Substitutions in a minibinder against YdaF

The target was the putative ribosomal N-acetyltransferase YdaF from Pseudomonadota: MTAPHLVFPGLVLRPFADTDADAFAAAVVESVASVSPWMGWCTSDYTAADALEWFAMCRAGQAAGTAFEFGIFDQQSGDFLGGAGLNDIRMLHRFCNLGYWVRQSRQGQGVASRCVQALAAHAFGALDLHRVEIVVAVGNAASLAVAAKSGALDERIARNRLCIDGRAVDAHVFSLISAHGAAPEYRVLPH

The starting design was a 63-residue minibinder: MKIEEILEGMEEVMKFKEVVLDYYEEKMESGNFTEKDEEKFKENMEKIKEMFESLFKALKKEL

Predicted complex (target, then binder):
């Protein structure tokens, strides 16, 4: 089972290749100031070997149907911009989690919110899910703005919902549901 | 999922399992294995378990 490429104006979401490891690691290290407060894996000593382990996990999760993780790439330059994906897929009740991060130098350009919209449409279409959740730590203003701009509903603040660097953190639970209608423009390319 | 896809998925999960075991074995042998490494290792092994459980459920539907 091969994960698709999702192509939309200016952006491509595609599975990671091992040749992406150096660019991924550089993007993580670049992004420590803005990303590490919310995501414990983002550290200044992150390496290409760490990226390769993550890519292997991504391939296994996709093959098992438990997660669909993508690299975000600039369509024109091919530059790596960050990661986004669907994970914690719960087929009994047909919902999943949606996560994203954008490298620090490319934040504030609408990248993440467009990826959220494309991934939600993919979840409702190809994966036949009914609900996508976005869980955002209280205080993560950038990620909250992305979730809101994507059209997701801020349903509640869930107490002690995340564990970040060993500390319990409250989080907003946003949702997108299939009844919210219009698919964003993107193409699924055969690979 | 068709049976062929399920078997391919099991192979891919086994490959990931070997990546995890090799990565943390190297850290243990070099003396760089920390409490955070132990936590990450356990998380990866739990994810592998979940992947196999998903594939086994898919297999049962095909039998």
């Amino acid at each position: 089972m091969t994960a698709p490429h999702l192509v939309f104006p200016g952006l491509v979401l595609r599975p990671f290749a091992d040749t992406d490891a150096d660019a991924f690691a550089a993007a993580v290290v670049e992004s420590v100031a803005s990303v590490s407060p919310w995501m414990g894996w983002c550290t200044s000593d992150y390496t290409a070997a760490d990226a390769l382990e993550w890519f292997a996990m991504c391939r296994a999760g996709q093959a098992a149907g438990t997660a669909f993780e993508f690299g975000i790439f600039d369509q024109q330059s091919g530059d790596f911009l960050g990661g986004a994906g669907l994970n914690d897929i719960r087929m009994l009740h047909r919902f999943c989690n949606l996560g994203y991060w954008v490298r620090q130098s490319r934040q504030g350009q609408g990248v993440a919110s467009r990826c959220v919209q494309a991934l939600a449409a993919h979840a409702f279409g190809a994966l036949d899910l009914h609900r996508v959740e976005i869980v955002v730590a209280v205080g993560n203003a950038a990620s909250l703005a992305v979730a809101a701009k994507s059209g997701a509903l801020d349903e509640r603040i869930a107490r002690n919902r995340l564990c970040i660097d060993g500390r319990a953190v409250d989080a907003h639970v946003f949702s997108l549901i299939s009844a919210h209608g219009a698919a964003p423009e993107y193409r699924v390319l055969p690979h | 999922m068709k049976i062929e896809e399920i078997l391919e998925g099991m192979e891919e999960v086994m490959k990931f399992k070997e990546v995890v075991l090799d990565y943390y074995e190297e850290k243990m042998e070099s003396g760089n294995f920390t409490e955070k490494d132990e936590e990450k290792f356990k998380e990866n092994m739990e994810k592998i378990k979940e992947m196999f459980e998903s594939l086994f459920k898919a297999l049962k539907k095909e039998l």

The binder's two helices lay against a mostly helical site on YdaF. At one end were the target's acidic Asp50 and Glu53. Beyond them ran a nonpolar stretch of Ala56, Met57, Ala60, Gly61, Ala63 and Ala64, bordered by positively charged Arg59. All structures and binding outcomes here were computational estimates, and none was measured. Each round was compared with the reference, the best design up to that point.

Round 1 tried Val13→Ile + Leu55→Phe. Val13 had grazed target Ala60 and Ala64, and Leu55 had rested on Ala64. Predicted affinity fell sharply. The variant had no reliable binding pose; perhaps the larger side chains crowded the alanine surface.

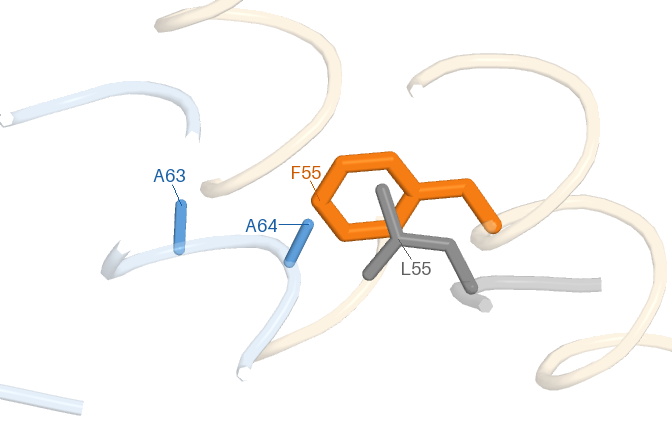
Leu55→Phe near target Ala63 and Ala64, with the old side chain gray, the new one orange and target residues blue. The close-ups each come from a single predicted structure, whose polar contacts are dashed; the text goes by what most predictions agree on, which may be fewer bonds.

In round 2, Glu50→Phe + Met51→Arg replaced a glutamate that skimmed target Thr66 and a methionine that covered target Ala60, Gly61 and Ala64. The pair was predicted to diminish binding greatly. No dependable complex emerged, possibly because that patch offered nothing to offset a buried charge.

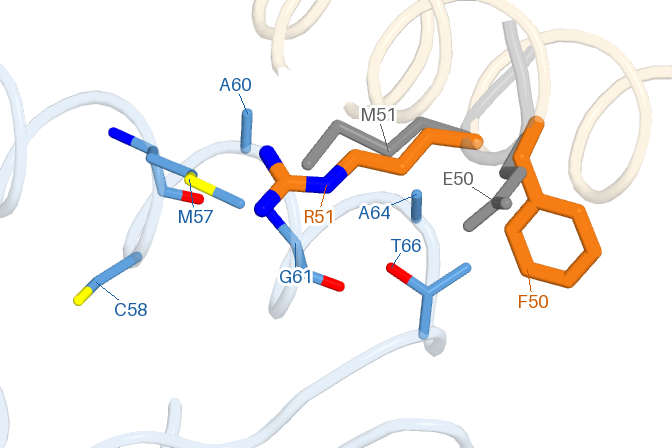
Glu50→Phe + Met51→Arg with target Ala60, Gly61, Ala64 and Thr66.

Round 3 made Tyr24→Phe + Glu50→Asn, at positions lightly touching target Glu53 and Thr66, respectively. Predicted affinity held about level, and the reference stayed. Phe24 made no steady contact, while Asn50 still brushed Thr66. Binder Lys40 gained salt bridges to target Asp50 and Glu53, and binder Lys47 lost its bridge to target Asp88, changes that may have balanced out.

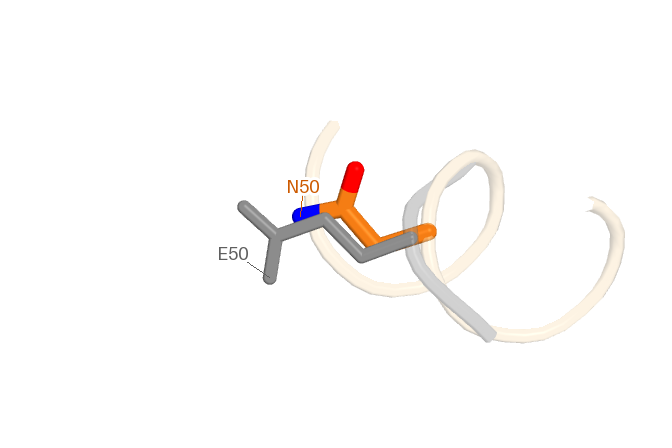
Glu50→Asn, with no target residue near enough to draw.

Round 4 tested Phe16→His + Tyr23→Ser. Phe16 had lain against target Ala56, Met57 and Ala60, while Tyr23 had hydrogen-bonded to target Asp50 and leaned on Glu53. Predicted affinity fell steeply. His16 kept the same neighbors, but Ser23 scarcely reached Glu53, and binder Asn44 lost its hydrogen bond to that residue. Serine was probably too short, though histidine may also have contributed.

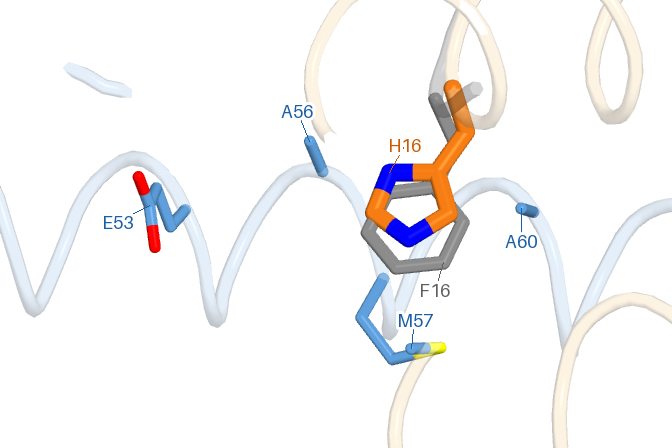
Phe16→His with target Glu53, Ala56, Met57 and Ala60.

Met1→Ile + Glu12→Asp followed in round 5. The binder's Met1 had brushed target Ala63, and Glu12 had contacted Ala63 and formed a salt bridge with target Arg59. Predicted affinity fell by a wide margin, and the pose became uncertain. Aspartate, one carbon shorter, may have reached the arginine poorly.

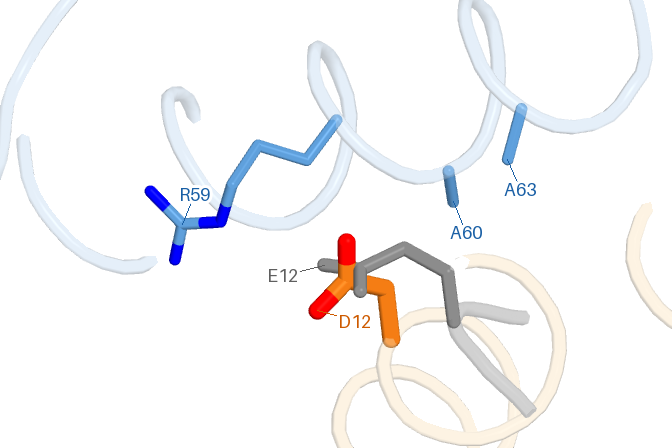
Glu12→Asp with target Arg59, Ala60 and Ala63.

Round 6, Gly9→Leu + Glu12→Lys, changed the same glutamate and a glycine in faint contact with target Ala63. This was predicted to diminish binding severely. The binder could not be placed confidently; lysine may have repelled target Arg59, or leucine may have been too bulky.

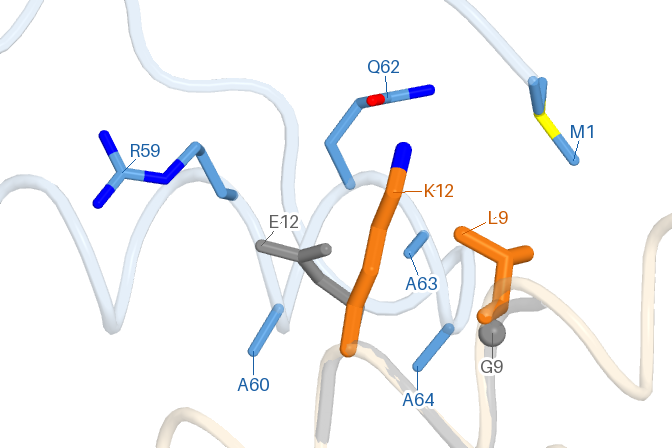
Gly9→Leu + Glu12→Lys with target Met1, Arg59 and Ala63.

Round 7 combined Gly9→Asp + Tyr23→Arg, replacing the glycine near target Ala63 and the tyrosine on target Asp50 and Glu53. Predicted affinity rose sharply, and this variant became the reference. Arg23 lay along target Ala49 and formed salt bridges with both acids. Binder Asp9 and Val13 settled against target Ala63 and Ala60, respectively, although binder Asn44 lost its hydrogen bond. A long, positive side chain plausibly suited the acidic patch, but neither substitution was tested alone.

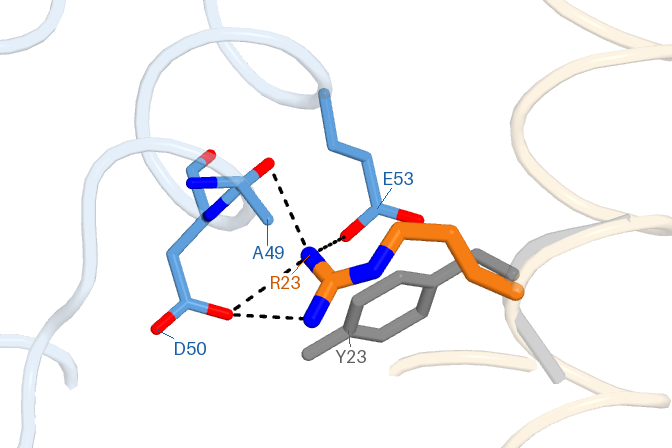
Tyr23→Arg with target Ala49, Asp50 and Glu53.

Round 8 applied Asp9→Glu + Lys36→Arg. Asp9 had sat against target Ala63, and Lys36 had hydrogen-bonded to the backbone of target Gly40. Predicted affinity fell. Glu9 still met Ala63, while Arg36 exchanged the backbone bond for a salt bridge with target Asp45. That may have been a poor trade, or the longer acid may have fitted less well.

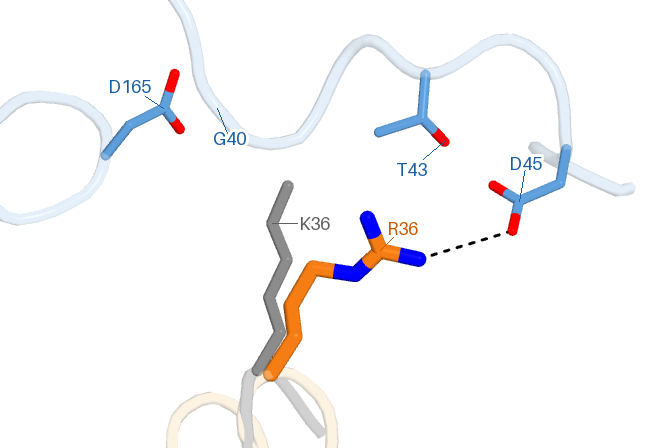
Lys36→Arg with target Gly40, Thr43, Asp45 and Asp165.

In round 9, Asp9→Glu + Arg23→His altered the aspartate on target Ala63 and the arginine bridging target Asp50 and Glu53. A large fall in predicted affinity followed. Glu9 kept its contact, and His23 retained the packing and hydrogen-bonded to Glu53, but formed no salt bridges. Histidine is mostly neutral, so lost charge may have outweighed gains elsewhere, including a bridge from binder Lys40 to target Asp50.

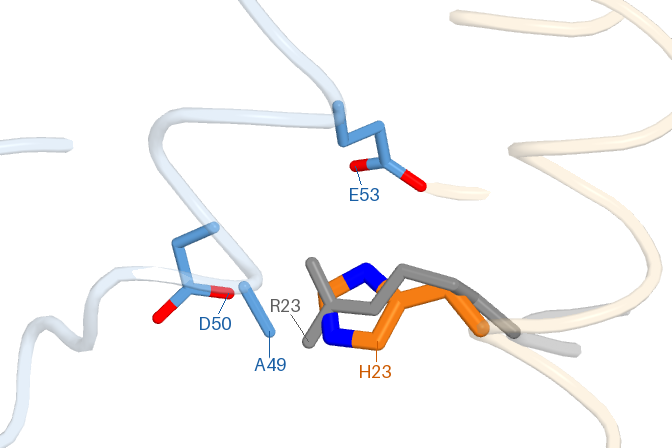
Arg23→His with target Ala49, Asp50 and Glu53.

Round 10 introduced Phe16→Glu + Ala58→Arg. Phe16 had covered target Ala56, Met57 and Ala60, whereas Ala58 had no lasting contact. The pair was predicted to boost binding and was carried into the reference. Glu16 kept both alanine contacts and took over the salt bridge to target Arg59 from binder Glu12. Binder Val20, Asn44 and Ile48 closed around target Met57, while Arg58 only skimmed target Met1, Ala63 and Ala64. The new pairing and repacking could explain the gain, though a role for Arg58 could not be excluded.

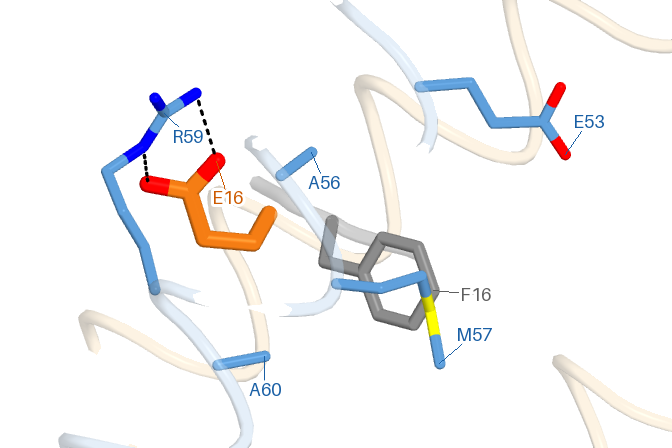
Phe16→Glu with target Ala56, Met57, Arg59 and Ala60.

Round 11 tried Glu12→Asp + Arg23→Asp. Glu12 now rested on target Ala63, while Arg23 contacted target Ala49 and Glu53 and paired with Asp50. Predicted affinity fell heavily, with no trustworthy pose. An acid facing the target's acidic patch was probably repelled.

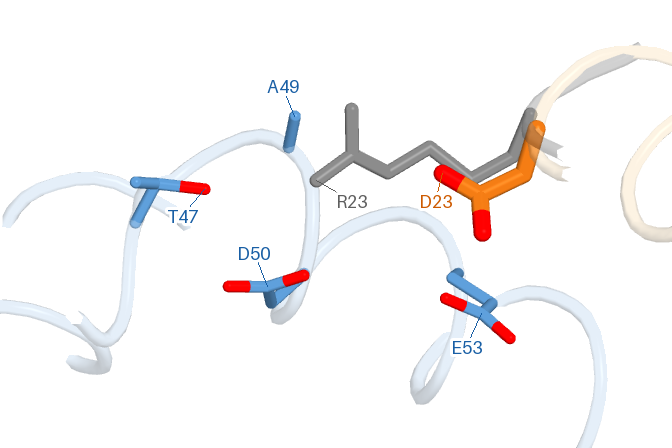
Arg23→Asp with target Thr47, Ala49, Asp50 and Glu53.

Round 12 made Arg23→Lys + Arg58→Leu, replacing the partner of target Asp50 and the arginine grazing target Met1, Ala63 and Ala64. The change was predicted to diminish binding greatly, and left the binder's placement unresolved. Lysine preserved the charge but may have lacked the reach and broad hydrogen-bonding group of arginine.

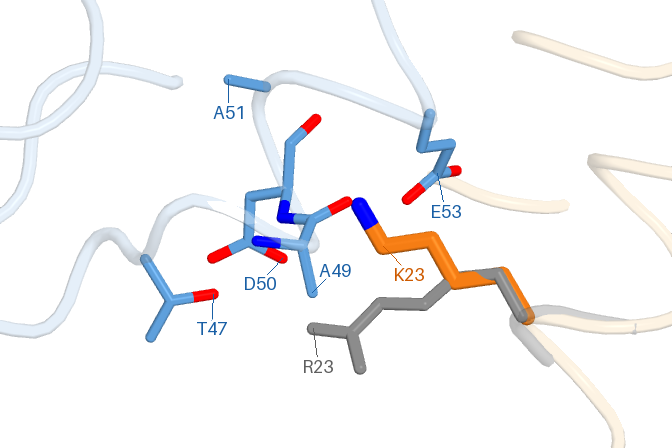
Arg23→Lys with target Ala49, Asp50, Ala51 and Glu53.

Round 13 changed the same contacts through Arg23→Lys + Arg58→Gln. Predicted affinity again fell steeply, without a reliable pose. The shared lysine was a likely cause, but both variants also removed Arg58, so the effects could not be separated.

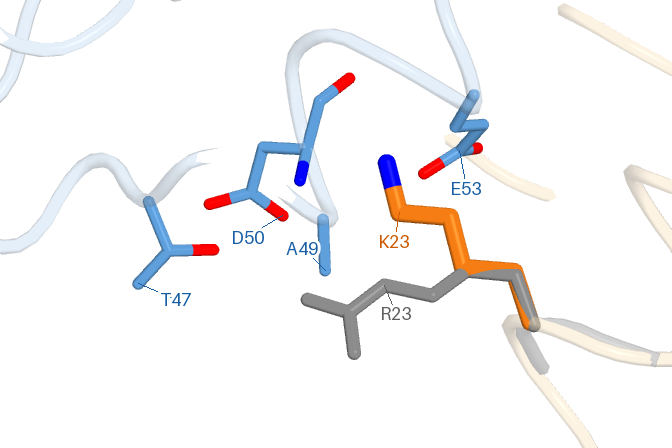
Arg23→Lys with target Thr47, Ala49, Asp50 and Glu53.

Lys27→Arg + Asn44→Asp came in round 14. Lys27 had just reached target Asp50, and in this reference Asn44 hydrogen-bonded to target Glu53 and touched Met57. Predicted affinity fell far below the reference, and no convincing complex formed. Aspartate would replace a hydrogen-bond donor with a negative charge beside Glu53, a probable mismatch.

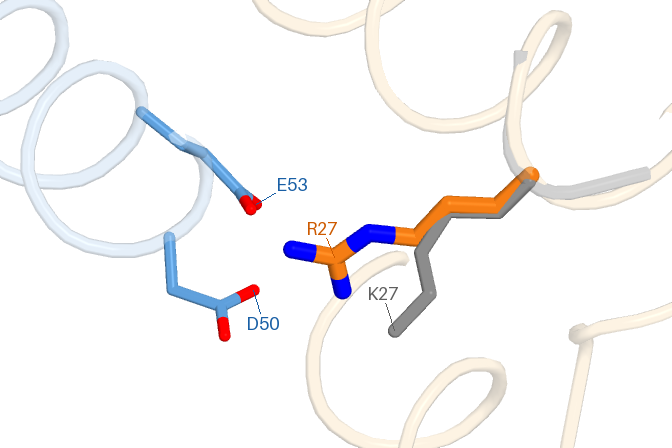
Lys27→Arg with target Asp50 and Glu53.

Round 15 tested Glu16→Gln + Leu55→Val, at the salt bridge to target Arg59 and a contact with target Ala64. Predicted affinity was essentially unchanged, and the reference was retained. Gln16 kept the packing and hydrogen-bonded to Arg59, while Val55 still met Ala64. Binder Val13 also reached Ala64, and binder Lys36 lost its backbone bond. A neutral polar partner apparently could serve Arg59 too.

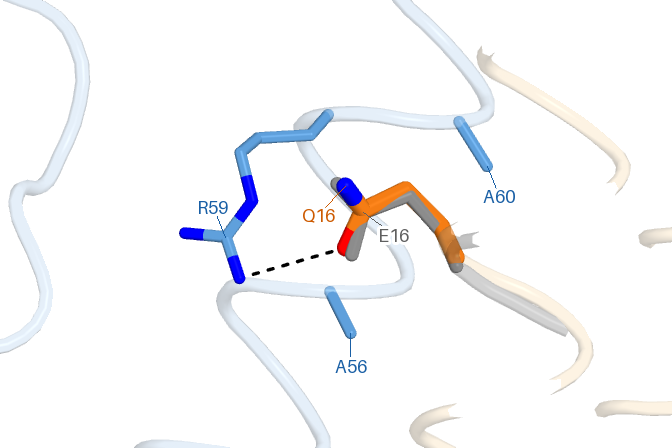
Glu16→Gln with target Ala56, Arg59 and Ala60.

Round 16 paired Asp9→Glu + Lys47→Pro. Asp9 had touched target Ala63 and hydrogen-bonded to the backbone of target Met1, and Lys47 had lain on target Met57. These substitutions were predicted to diminish binding severely. The pose was uncertain; proline probably distorted the second helix, and Glu9 may have added to the cost.

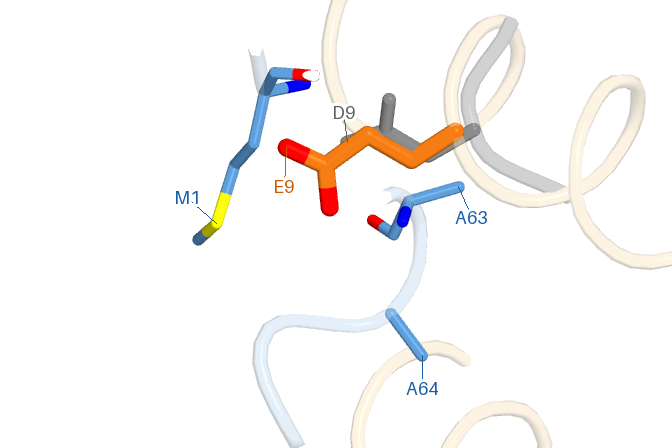
Asp9→Glu with target Met1, Ala63 and Ala64.

In round 17, Lys47→Ser + Leu55→Arg replaced side chains resting on target Met57 and Ala64, respectively. Predicted affinity fell sharply, and no dependable pose was found. Serine may have left Met57 less covered, while arginine brought charge to a nonpolar contact.

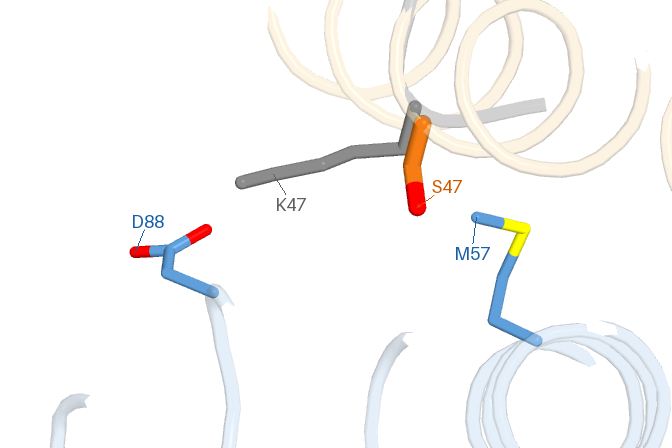
Lys47→Ser with target Met57 and Asp88.

The best design came from round 10 and carried Gly9→Asp + Phe16→Glu + Tyr23→Arg + Ala58→Arg, with predicted affinity far above the start: MKIEEILEDMEEVMKEKEVVLDRYEEKMESGNFTEKDEEKFKENMEKIKEMFESLFKRLKKEL

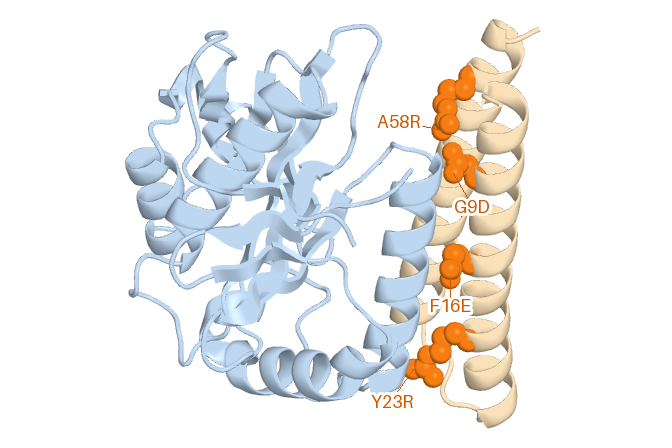
The final complex, with the target pale blue, the binder pale orange and side chains that differ from the start as orange spheres.

The predictions favored a binder that matched each part of the site. At the target's Asp50 and Glu53, that meant positive charges and hydrogen-bond donors: binder Arg23, supported by Tyr24, Lys40 and Asn44. Target Arg59 was served by glutamate or glutamine at binder position 16. The target's Met57 and surrounding alanines were covered by nonpolar binder Val13, Val19, Val20, Ile48, Met51 and Leu55, helped by Glu12 and Lys47, with valine apparently tolerated at 55. Binder Asp9, Lys36 and Ser54 added hydrogen bonds to the target's backbone.

The predictions disfavored variants that replaced binder Arg23, even with lysine, lengthened Asp9, shortened Glu12 or reversed its charge, or put an acid at 44, proline or serine at 47, arginine at 51 or 55, or phenylalanine at 55. Because substitutions always came in pairs, each of these preferences remained an inference.